Q: The target is a periplasmic heavy metal sensor from Pseudomonadota, possibly just one domain of it: MKTATRLLRSLAPVCVFALVSMSASAQHAHGTSPYAHGQSAEIPSLTAEEVRELREGDGMGLARAAELNRFPGPRHLLELKAELGLAGRQLRRIEAIYEKMKAQAVAKGETILAAERHLAGLFASGGPTAAKVTQVTGHLGAMQGELRAIHLLAHIEAARELTPEQVESYHRLRGYSH
The starting binder is an antibody Fv, numbered sequentially along each chain: VH: DVQLQESGPGLVKPSQSLSLTCSVTGYSYTRGYLWNWIRQFPGNKLEWMGYIESSGYTHYNPSLKNRVSITRDTSKNQFFLKLNSVTAEDTARYYCTRSGLSPDYWGQGTLVTVSA VL: DIVMTQSQKFMSTSVGDRVSITCKASQNVFLLLAWYQQKPGQSPKLLIYSEDERATGVPDRFTGSGSGTDFTLTINNMKSEDLADYFCQQGALSGLTFGAGTKLELK

A model of the two together, with the target as the first chain:
Amino acid sequence: MKTATRLLRSLAPVCVFALVSMSASAQHAHGTSPYAHGQSAEIPSLTAEEVRELREGDGMGLARAAELNRFPGPRHLLELKAELGLAGRQLRRIEAIYEKMKAQAVAKGETILAAERHLAGLFASGGPTAAKVTQVTGHLGAMQGELRAIHLLAHIEAARELTPEQVESYHRLRGYSH
Amino acid sequence: DVQLQESGPGLVKPSQSLSLTCSVTGYSYTRGYLWNWIRQFPGNKLEWMGYIESSGYTHYNPSLKNRVSITRDTSKNQFFLKLNSVTAEDTARYYCTRSGLSPDYWGQGTLVTVSA
Amino acid sequence: DIVMTQSQKFMSTSVGDRVSITCKASQNVFLLLAWYQQKPGQSPKLLIYSEDERATGVPDRFTGSGSGTDFTLTINNMKSEDLADYFCQQGALSGLTFGAGTKLELK
């Protein structure tokens, strides 16, 4: 299977498939669940890395749509502040945007973790009703959408603080295509 | 059949540290529950102090963050509270609890008085 | 920070009454709402979790209701052994917050 399919939306044919084989080549013996390693986890529905990222307010790829479309995020802007010439009031504004985003993301992440633990506990205690499952997963969906919005809005705010020349320089420094 | 029991000194002098032990029997504490310390003041107000996970991860009440630490000894099914720089305002009954979905098992509580 | 408000510190009641104890959260608690009973000299006892689920061994005369921010613990056919302090508690943010409590007293 050769074709890791990177489909462009407007393109036809050259596709095909797939990454399925690259990921799958790490698969274990038949019948063994990929979840077997999570049986002792505090929150079985999340990996340890996902838990850490939620607790720390990490981006988790949530703002990739903005990042790749010339809306750089405050974290990487601050990492490149010298190269981009960020100074004075501009720098202080980007720092404030980052701290606000971080505080909001950490708070939302804690709420997501509590809801995931609750869902796992309902199953561990004899199983939830259909109504409880629907309510919990609805809350989780909304919380996850809100977390994504926290990161996307921070990218919008940070991009407003930049000149077009700084945005172009950022894209080059990060290795993005034009 | 899970039982929790608090132990430690009932009298602590101001500016010293309060140290308590929770002993868990009838259930291994390493089974993915949250292990809390909760205190109750004169006048009945309940305050959550923090918890420790089976992983060793801790989370503390922000109002106590700089003074509280929670640790564990999984081999003895015990976890511990340390509260530094105590004052008379820390006089309370201290409970250890287990949380599944909520704190469902509580120790009997131990009264700690902070007095000269 | 979530504040849990139990506006009634004391409630007078009689054996056989239907009693409703209220609790208001300052923000949505996302189903992570519990109720506790505490009798003199005893530890708090979990009555209700997940807003309306009875803990094991809790009589069915205790019911939890409400959603979002407004919650009620109802005791139908109040009995003398139900005289106690009652606390609500939220766990939506990884910490826990308790209401100040409501004491049931005989008239």
């Amino acid at each position: 299977m050769k074709t890791a399919t990177r489909l462009l939306r407007s393109l036809a044919p050259v596709c095909v498939f797939a990454l399925v084989s690259m990921s799958a080549s790490a698969q274990h013996a038949h019948g063994t669940s990929p979840y077997a390693h999570g049986q002792s986890a505090e929150i079985p529905s999340l990996t340890a890395e996902e838990v850490r990222e939620l607790r720390e307010g990490d981006g988790m790829g949530l703002a990739r749509a903005a990042e790749l479309n010339r809306f750089p995020g405050p974290r990487h802007l601050l990492e490149l502040k010298a190269e981009l010439g960020l100074a004075g009031r501009q720098l202080r504004r980007i720092e404030a945007i980052y701290e606000k985003m971080k505080a909001q993301a950490v708070a939302k992440g804690e709420t997501i973790l509590a809801a995931e633990r609750h869902l796992a506990g309902l199953f561990a205690s004899g199983g939830p009703t259909a109504a409880k499952v629907t309510q919990v997963t609805g809350h989780l969906g909304a919380m996850q959408g809100e977390l994504r919005a926290i990161h996307l809005l921070a990218h919008i705010e940070a991009a407003r603080e930049l000149t077009p020349e700084q945005v172009e320089s950022y894209h080059r420094l990060r290795g993005y295509s034009h | 059949d899970v039982q929790l029991q608090e132990s430690g000194p009932g009298l602590v002098k101001p500016s010293q540290s309060l140290s308590l032990t929770c002993s868990v029997t009838g259930y291994s504490y390493t089974r993915g529950y949250l292990w809390n310390w909760i205190r109750q003041f004169p006048g009945n107000k309940l305050e959550w102090m923090g918890y420790i996970e089976s992983s060793g991860y801790t989370h503390y009440n922000p109002s106590l963050k700089n003074r509280v630490s929670i640790t564990r000894d999984t081999s003895k099914n015990q976890f511990f509270l340390k509260l530094n720089s105590v004052t008379a305002e820390d006089t309370a009954r201290y409970y250890c609890t287990r949380s599944g979905l909520s704190p469902d098992y509580w120790g009997q509580g131990t009264l700690v008085t902070v007095s000269a | 920070d979530i504040v849990m408000t139990q506006s009634q510190k004391f409630m007078s009641t009689s054996v056989g009454d239907r009693v409703s104890i209220t609790c208001k959260a300052s923000q949505n608690v996302f189903l992570l709402l519990a109720w506790y009973q505490q009798k003199p000299g005893q530890s708090p006892k979990l009555l209700i979790y997940s807003e309306d689920e009875r803990a094991t061994g809790v009589p069915d005369r205790f019911t939890g209701s409400g959603s979002g921010t407004d919650f009620t613990l109802t005791i139908n056919n109040m009995k003398s052994e139900d005289l106690a302090d009652y606390f609500c508690q939220q766990g939506a943010l990884s910490g826990l917050t308790f209401g100040a409590g409501t004491k049931l007293e005989l008239k």
Where do they meet?

A: Mostly on the target's helices. Heavy-chain loops face its Arg55, Arg117 and Leu122, plus the loop residue Glu42, while light-chain loops face Thr111, His118 and the stretch from Lys132 to Met143. All structures and outcomes here are computed, and none is measured. Each round is compared with the template, the best design so far.

Q: The opening round changes heavy-chain Pro103 to Thr. What happens?

A: It is predicted to be helpful, and becomes the template. Neither side chain holds a steady target contact, so the effect may be indirect, through loop shape. Elsewhere, light-chain Ala92 gains a backbone hydrogen bond to target Thr111, and light-chain Leu31 leaves target His118.

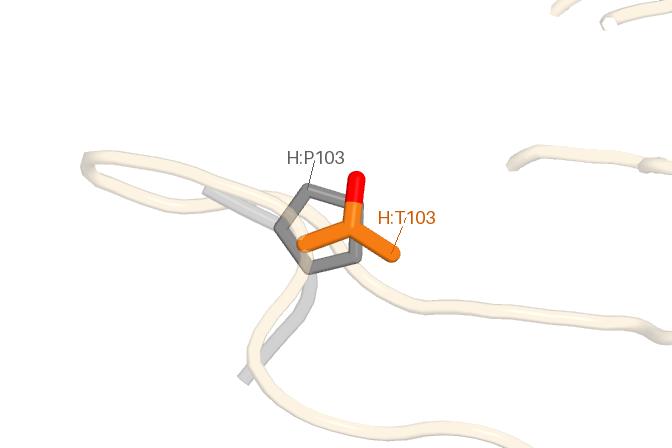
Heavy-chain Pro103 to Thr, old side chain gray and new orange, with no target residue, otherwise blue, near enough to draw. The close-ups each come from a single predicted structure, whose polar contacts are dashed; the text counts only contacts that most of the models share.

Q: And light-chain Phe30 to Val?

A: That is predicted to weaken binding. The ring spans target Thr111, His139 and Met143, whereas valine reaches only Gln135 and His139, and the light-chain Ala92 hydrogen bond goes too. Valine seems too small for this patch.

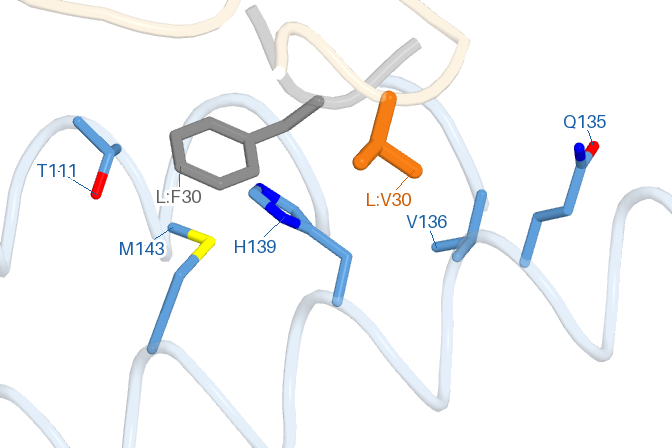
Light-chain Phe30 to Val, near target Thr111, His139 and Met143.

Q: What about heavy-chain Tyr57 to Phe, with light-chain Leu31 to Ala, Leu32 to Gly and Ser50 to Arg?

A: The set is predicted to be very harmful, leaving no reliable model of the complex. Shrinking the leucines may strip packing from target Val136, Ala114 and His118, and arginine replaces a serine hydrogen-bonded to the positive target Lys132. No single change can be blamed.

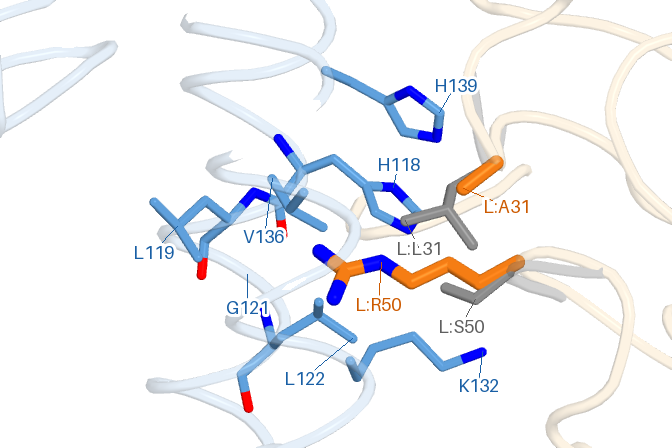
Light-chain Ser50 to Arg and Leu31 to Ala, laid onto the template's pose near target His118, Lys132 and Val136.

Q: Heavy-chain Tyr51 to His, Tyr57 to Glu and Leu101 to Trp, with light-chain Tyr49 to Glu?

A: Together they are predicted to weaken binding greatly, and the placement becomes uncertain. Heavy-chain Leu101 nestles against target His118, Gly121 and Leu122, where tryptophan may not fit. Losing the heavy-chain Tyr57 ring from target Arg55 could also matter. The other tyrosines make little or no contact.

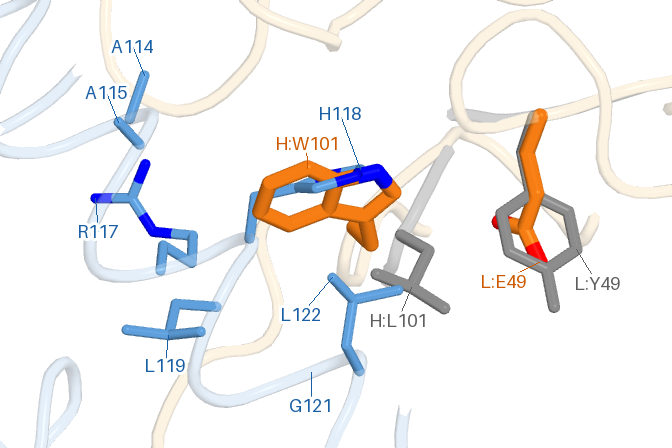
Heavy-chain Leu101 to Trp and light-chain Tyr49 to Glu, laid onto the template's pose near target His118, Gly121 and Leu122.

Q: Heavy-chain Glu53 to Arg, alone?

A: This is predicted to be severely harmful. Although near the like-charged target Glu42, the glutamate forms salt bridges with target Arg55 and Arg117. Arginine gives no dependable pose, probably because both attractions turn into repulsions.

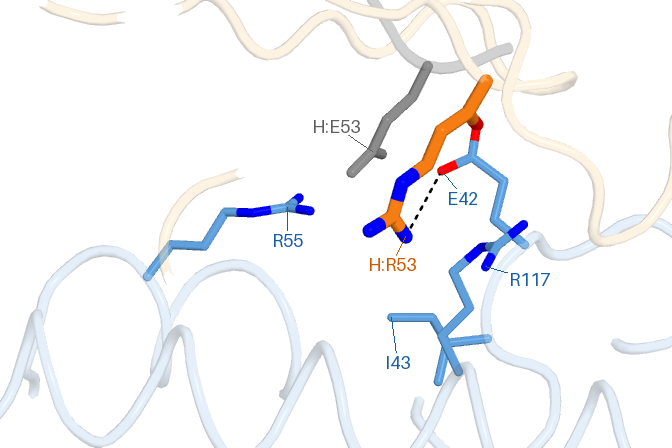
Heavy-chain Glu53 to Arg, near target Glu42, Arg55 and Arg117.

Q: Suppose heavy-chain Glu53 goes to Thr and Tyr57 to Trp, with light-chain Ser50 to Asp and Ala92 to Asp?

A: Binding is predicted to weaken sharply, with no convincing arrangement. Threonine cannot make the salt bridges to the target arginines, which fits the previous round. But the other changes also alter contact residues, facing target Arg55, His118, Lys132 and Thr111, so the cause stays open.

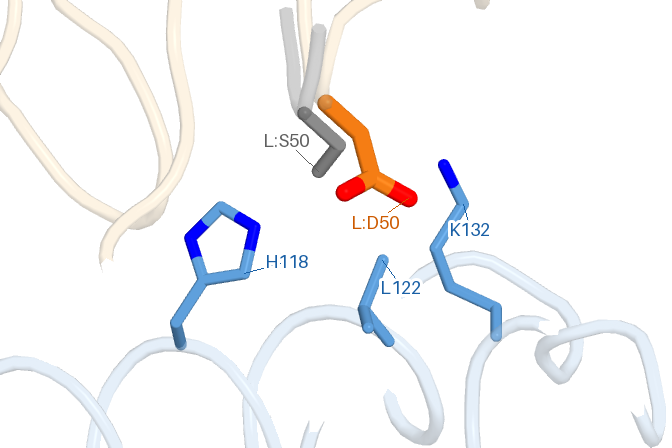
Light-chain Ser50 to Asp, laid onto the template's pose near target His118, Leu122 and Lys132.

Q: How does heavy-chain Arg31 to Pro fare?

A: It is predicted to be harmless but no gain, so the template stays. Contact slides from target Gln39, Ser40 and Ala41 to Ala41 and Glu42. The light-chain Ala92 hydrogen bond disappears, suggesting it is dispensable.

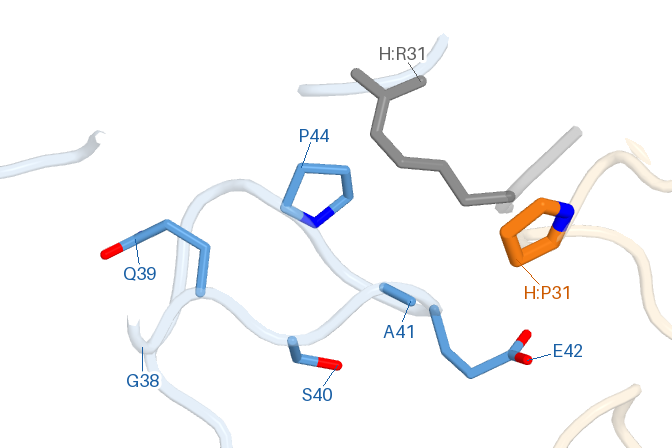
Heavy-chain Arg31 to Pro, beside target Gln39 through Glu42.

Q: Light-chain Gly91 to Thr?

A: The change is predicted to be harmful. Both residues only graze target Ala114. Light-chain Leu32 gains target Ala115 while light-chain Leu31 loses Lys132, a trade that does not clearly explain the result.

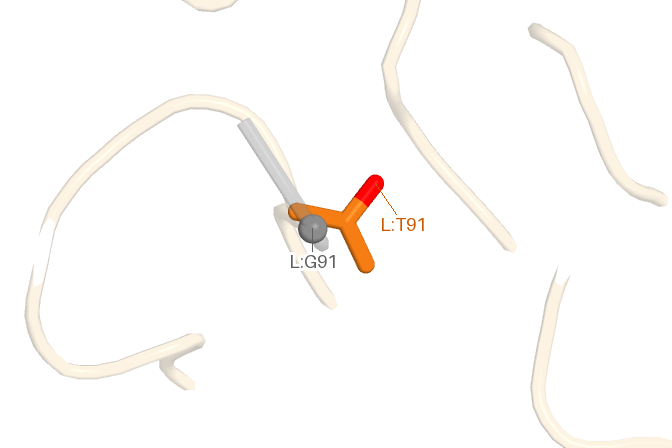
Light-chain Gly91 to Thr, with no target residue near enough to draw.

Q: Heavy-chain Arg31 to Gly, Ser55 to Asp and His59 to Arg, with light-chain Leu32 to Met?

A: These are predicted to strengthen binding, and all enter the template. The aspartate, replacing a serine without steady contact, forms a salt bridge with target Arg55 and a backbone hydrogen bond to Glu42, despite their like charges. The arginine pairs with target Glu110, which histidine only brushed. Methionine adds target Ala115 to Ala114 and His118, while glycine gives up most contact with the target loop. Matching charges may help, but the credit cannot be divided.

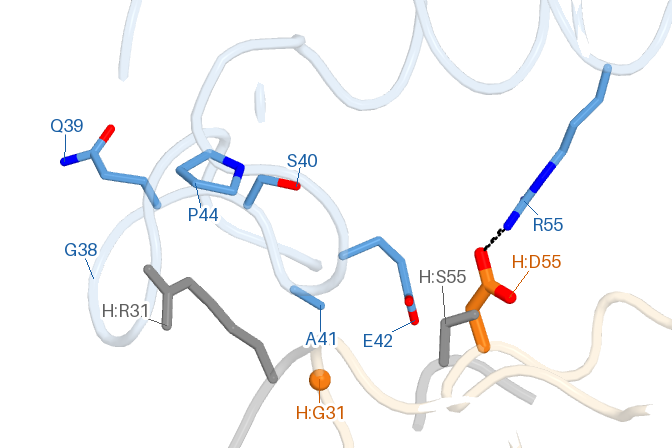
Heavy-chain Arg31 to Gly and Ser55 to Asp, near target Ala41, Glu42 and Arg55.

Q: What does heavy-chain Tyr33 to Gly do?

A: It is predicted to be helpful, and is carried forward. Tyrosine scarcely meets target Glu42, but glycine makes a backbone hydrogen bond to it. Heavy-chain Asp55 loses both its hydrogen bond and its like-charge encounter with Glu42. Heavy-chain Ser102 now hydrogen-bonds to target Ser125, and light-chain Ser50 rests against His118. Removing the ring may let the loops settle.

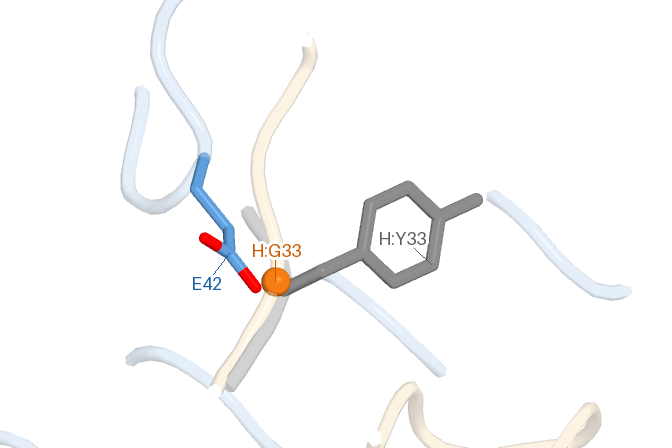
Heavy-chain Tyr33 to Gly, beside target Glu42.

Q: Heavy-chain Leu34 to Tyr, with light-chain Leu31 to Trp, Ser50 to Trp and Asp52 to Ile?

A: The combination is predicted to be very harmful, and yields no trustworthy complex. Large rings replace smaller residues lying against target Arg117, Val136 and His118, and isoleucine cannot keep the salt bridge to target Lys132. Crowding and lost polar bonds are both plausible causes.

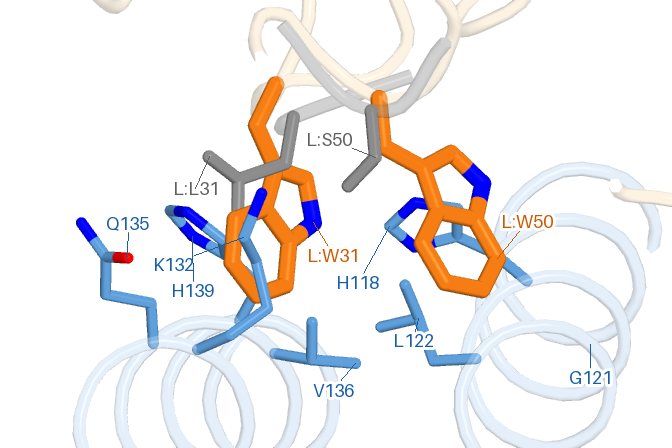
Light-chain Leu31 to Trp and Ser50 to Trp, laid onto the template's pose near target His118, Lys132 and Val136.

Q: Heavy-chain Leu34 to Trp, Tyr57 to Lys and Arg59 to Thr, with light-chain Leu31 to Met?

A: They are predicted to weaken binding considerably. Tryptophan keeps target Arg117 and adds Glu42, but lysine puts positive charge beside target Arg55, threonine loses Glu110, and methionine trades Val136 for Lys132. Any of these might contribute.

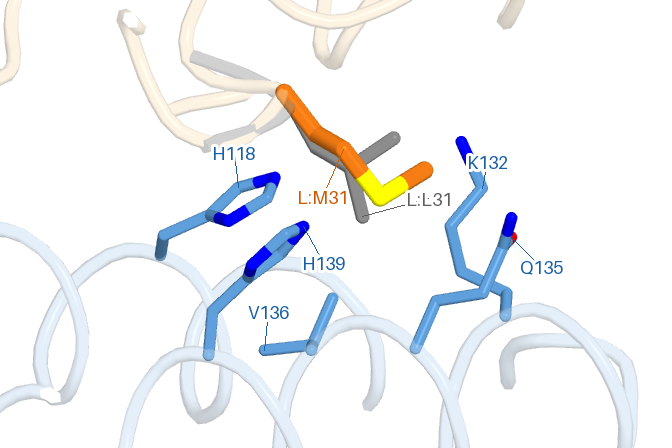
Light-chain Leu31 to Met, near target Lys132, Gln135, Val136 and His139.

Q: Heavy-chain Tyr51 to Ile?

A: This one is predicted to be harmless, and is not adopted. Neither residue steadily touches the target. The salt bridge from heavy-chain Arg59 to target Glu110 lapses, so that pair alone seems not to be decisive.

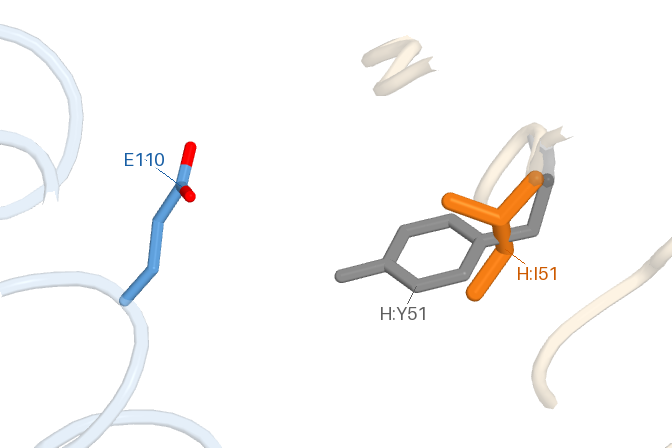
Heavy-chain Tyr51 to Ile, near target Glu110.

Q: Heavy-chain Asp55 to Ser, Arg59 to His and Ser102 to Ala, with light-chain Glu51 to Phe?

A: As a group they are predicted to be strongly harmful. The salt bridges to target Arg55 and Glu110 vanish along with the hydrogen bond to Ser125, while phenylalanine merely skims Lys132 and Gln135. The polar contacts may matter collectively.

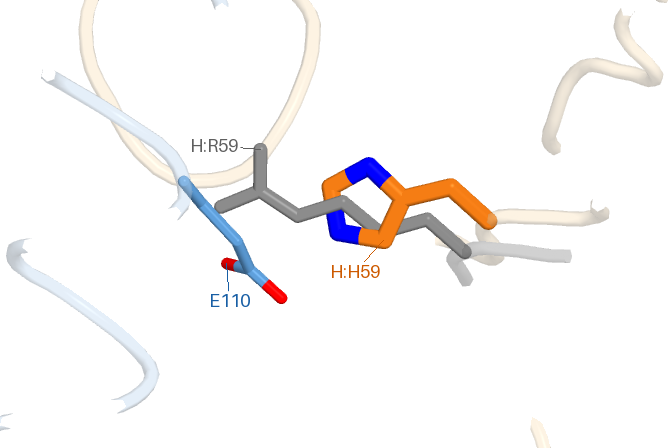
Heavy-chain Arg59 to His, beside target Glu110.

Q: Light-chain Leu31 to Arg?

A: Binding is predicted to weaken greatly. Leucine lies against target Gln135, Val136 and His139. Arginine keeps only Gln135 of these and meets the like-charged Lys132, while light-chain Phe30 loses target Thr111 and Met143. Repulsion and disrupted packing probably combine.

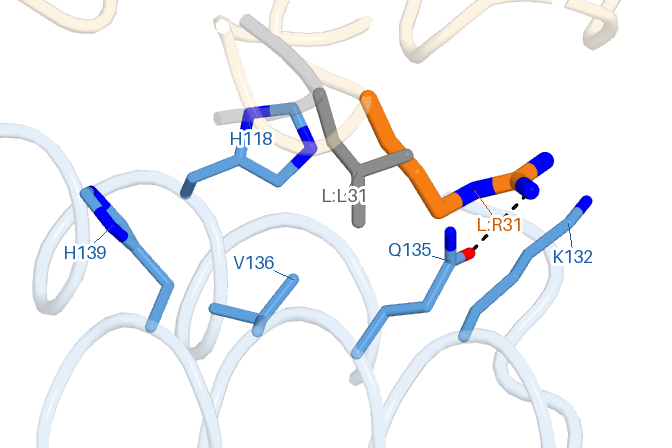
Light-chain Leu31 to Arg, near target Lys132, Gln135, Val136 and His139.

Q: Light-chain Leu93 to Thr?

A: It is predicted to be harmless, without displacing the template. Leucine's packing against target Thr111 fades to a light touch on Glu110 and Thr111, so that contact appears expendable.

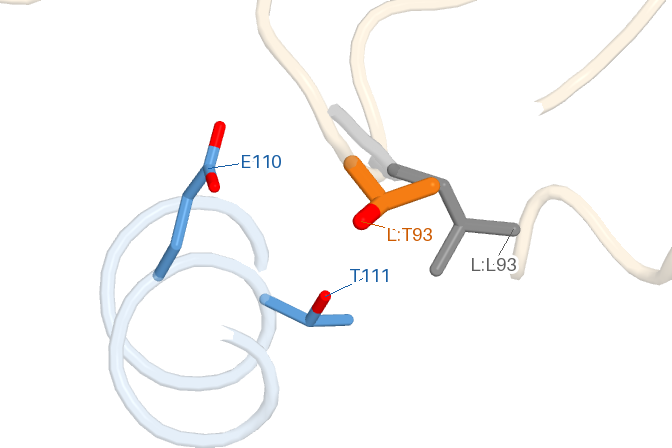
Light-chain Leu93 to Thr, beside target Glu110 and Thr111.

Q: Which design comes out best?

A: The template carrying heavy-chain Gly31, Gly33, Asp55, Arg59 and Thr103 with light-chain Met32. It is predicted to bind far more strongly than the start, in a confidently modelled complex: VH: DVQLQESGPGLVKPSQSLSLTCSVTGYSYTGGGLWNWIRQFPGNKLEWMGYIESDGYTRYNPSLKNRVSITRDTSKNQFFLKLNSVTAEDTARYYCTRSGLSTDYWGQGTLVTVSA VL: DIVMTQSQKFMSTSVGDRVSITCKASQNVFLMLAWYQQKPGQSPKLLIYSEDERATGVPDRFTGSGSGTDFTLTINNMKSEDLADYFCQQGALSGLTFGAGTKLELK

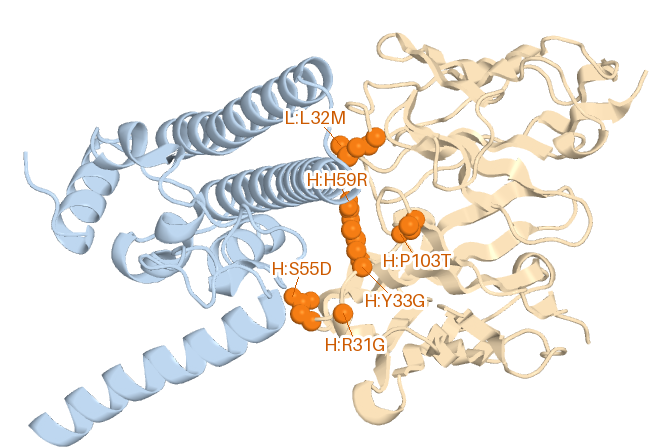
The whole final complex, target pale blue and binder pale orange, with side chains that differ from the start as orange spheres.

Q: So what does this target want from a binder?

A: The predictions favor an acidic heavy-chain Glu53 between target Arg55 and Arg117, and hydrophobic light-chain Phe30 and Leu31 over target Val136, His139 and Met143. They also favor glycine at heavy-chain 33 and light-chain 91, and threonine over proline at heavy-chain 103.

Less certainly, since they change only in groups, the predictions favor heavy-chain Asp55 and Tyr57 at target Arg55, heavy-chain Arg59 at Glu110, heavy-chain Leu101 and light-chain Met32 around His118, and light-chain Ser50 and Asp52 at Lys132. They argue against positive charge facing the target's Arg55, Arg117 or Lys132, against shrinking light-chain Phe30, and, tentatively, against forcing large rings into closely packed positions.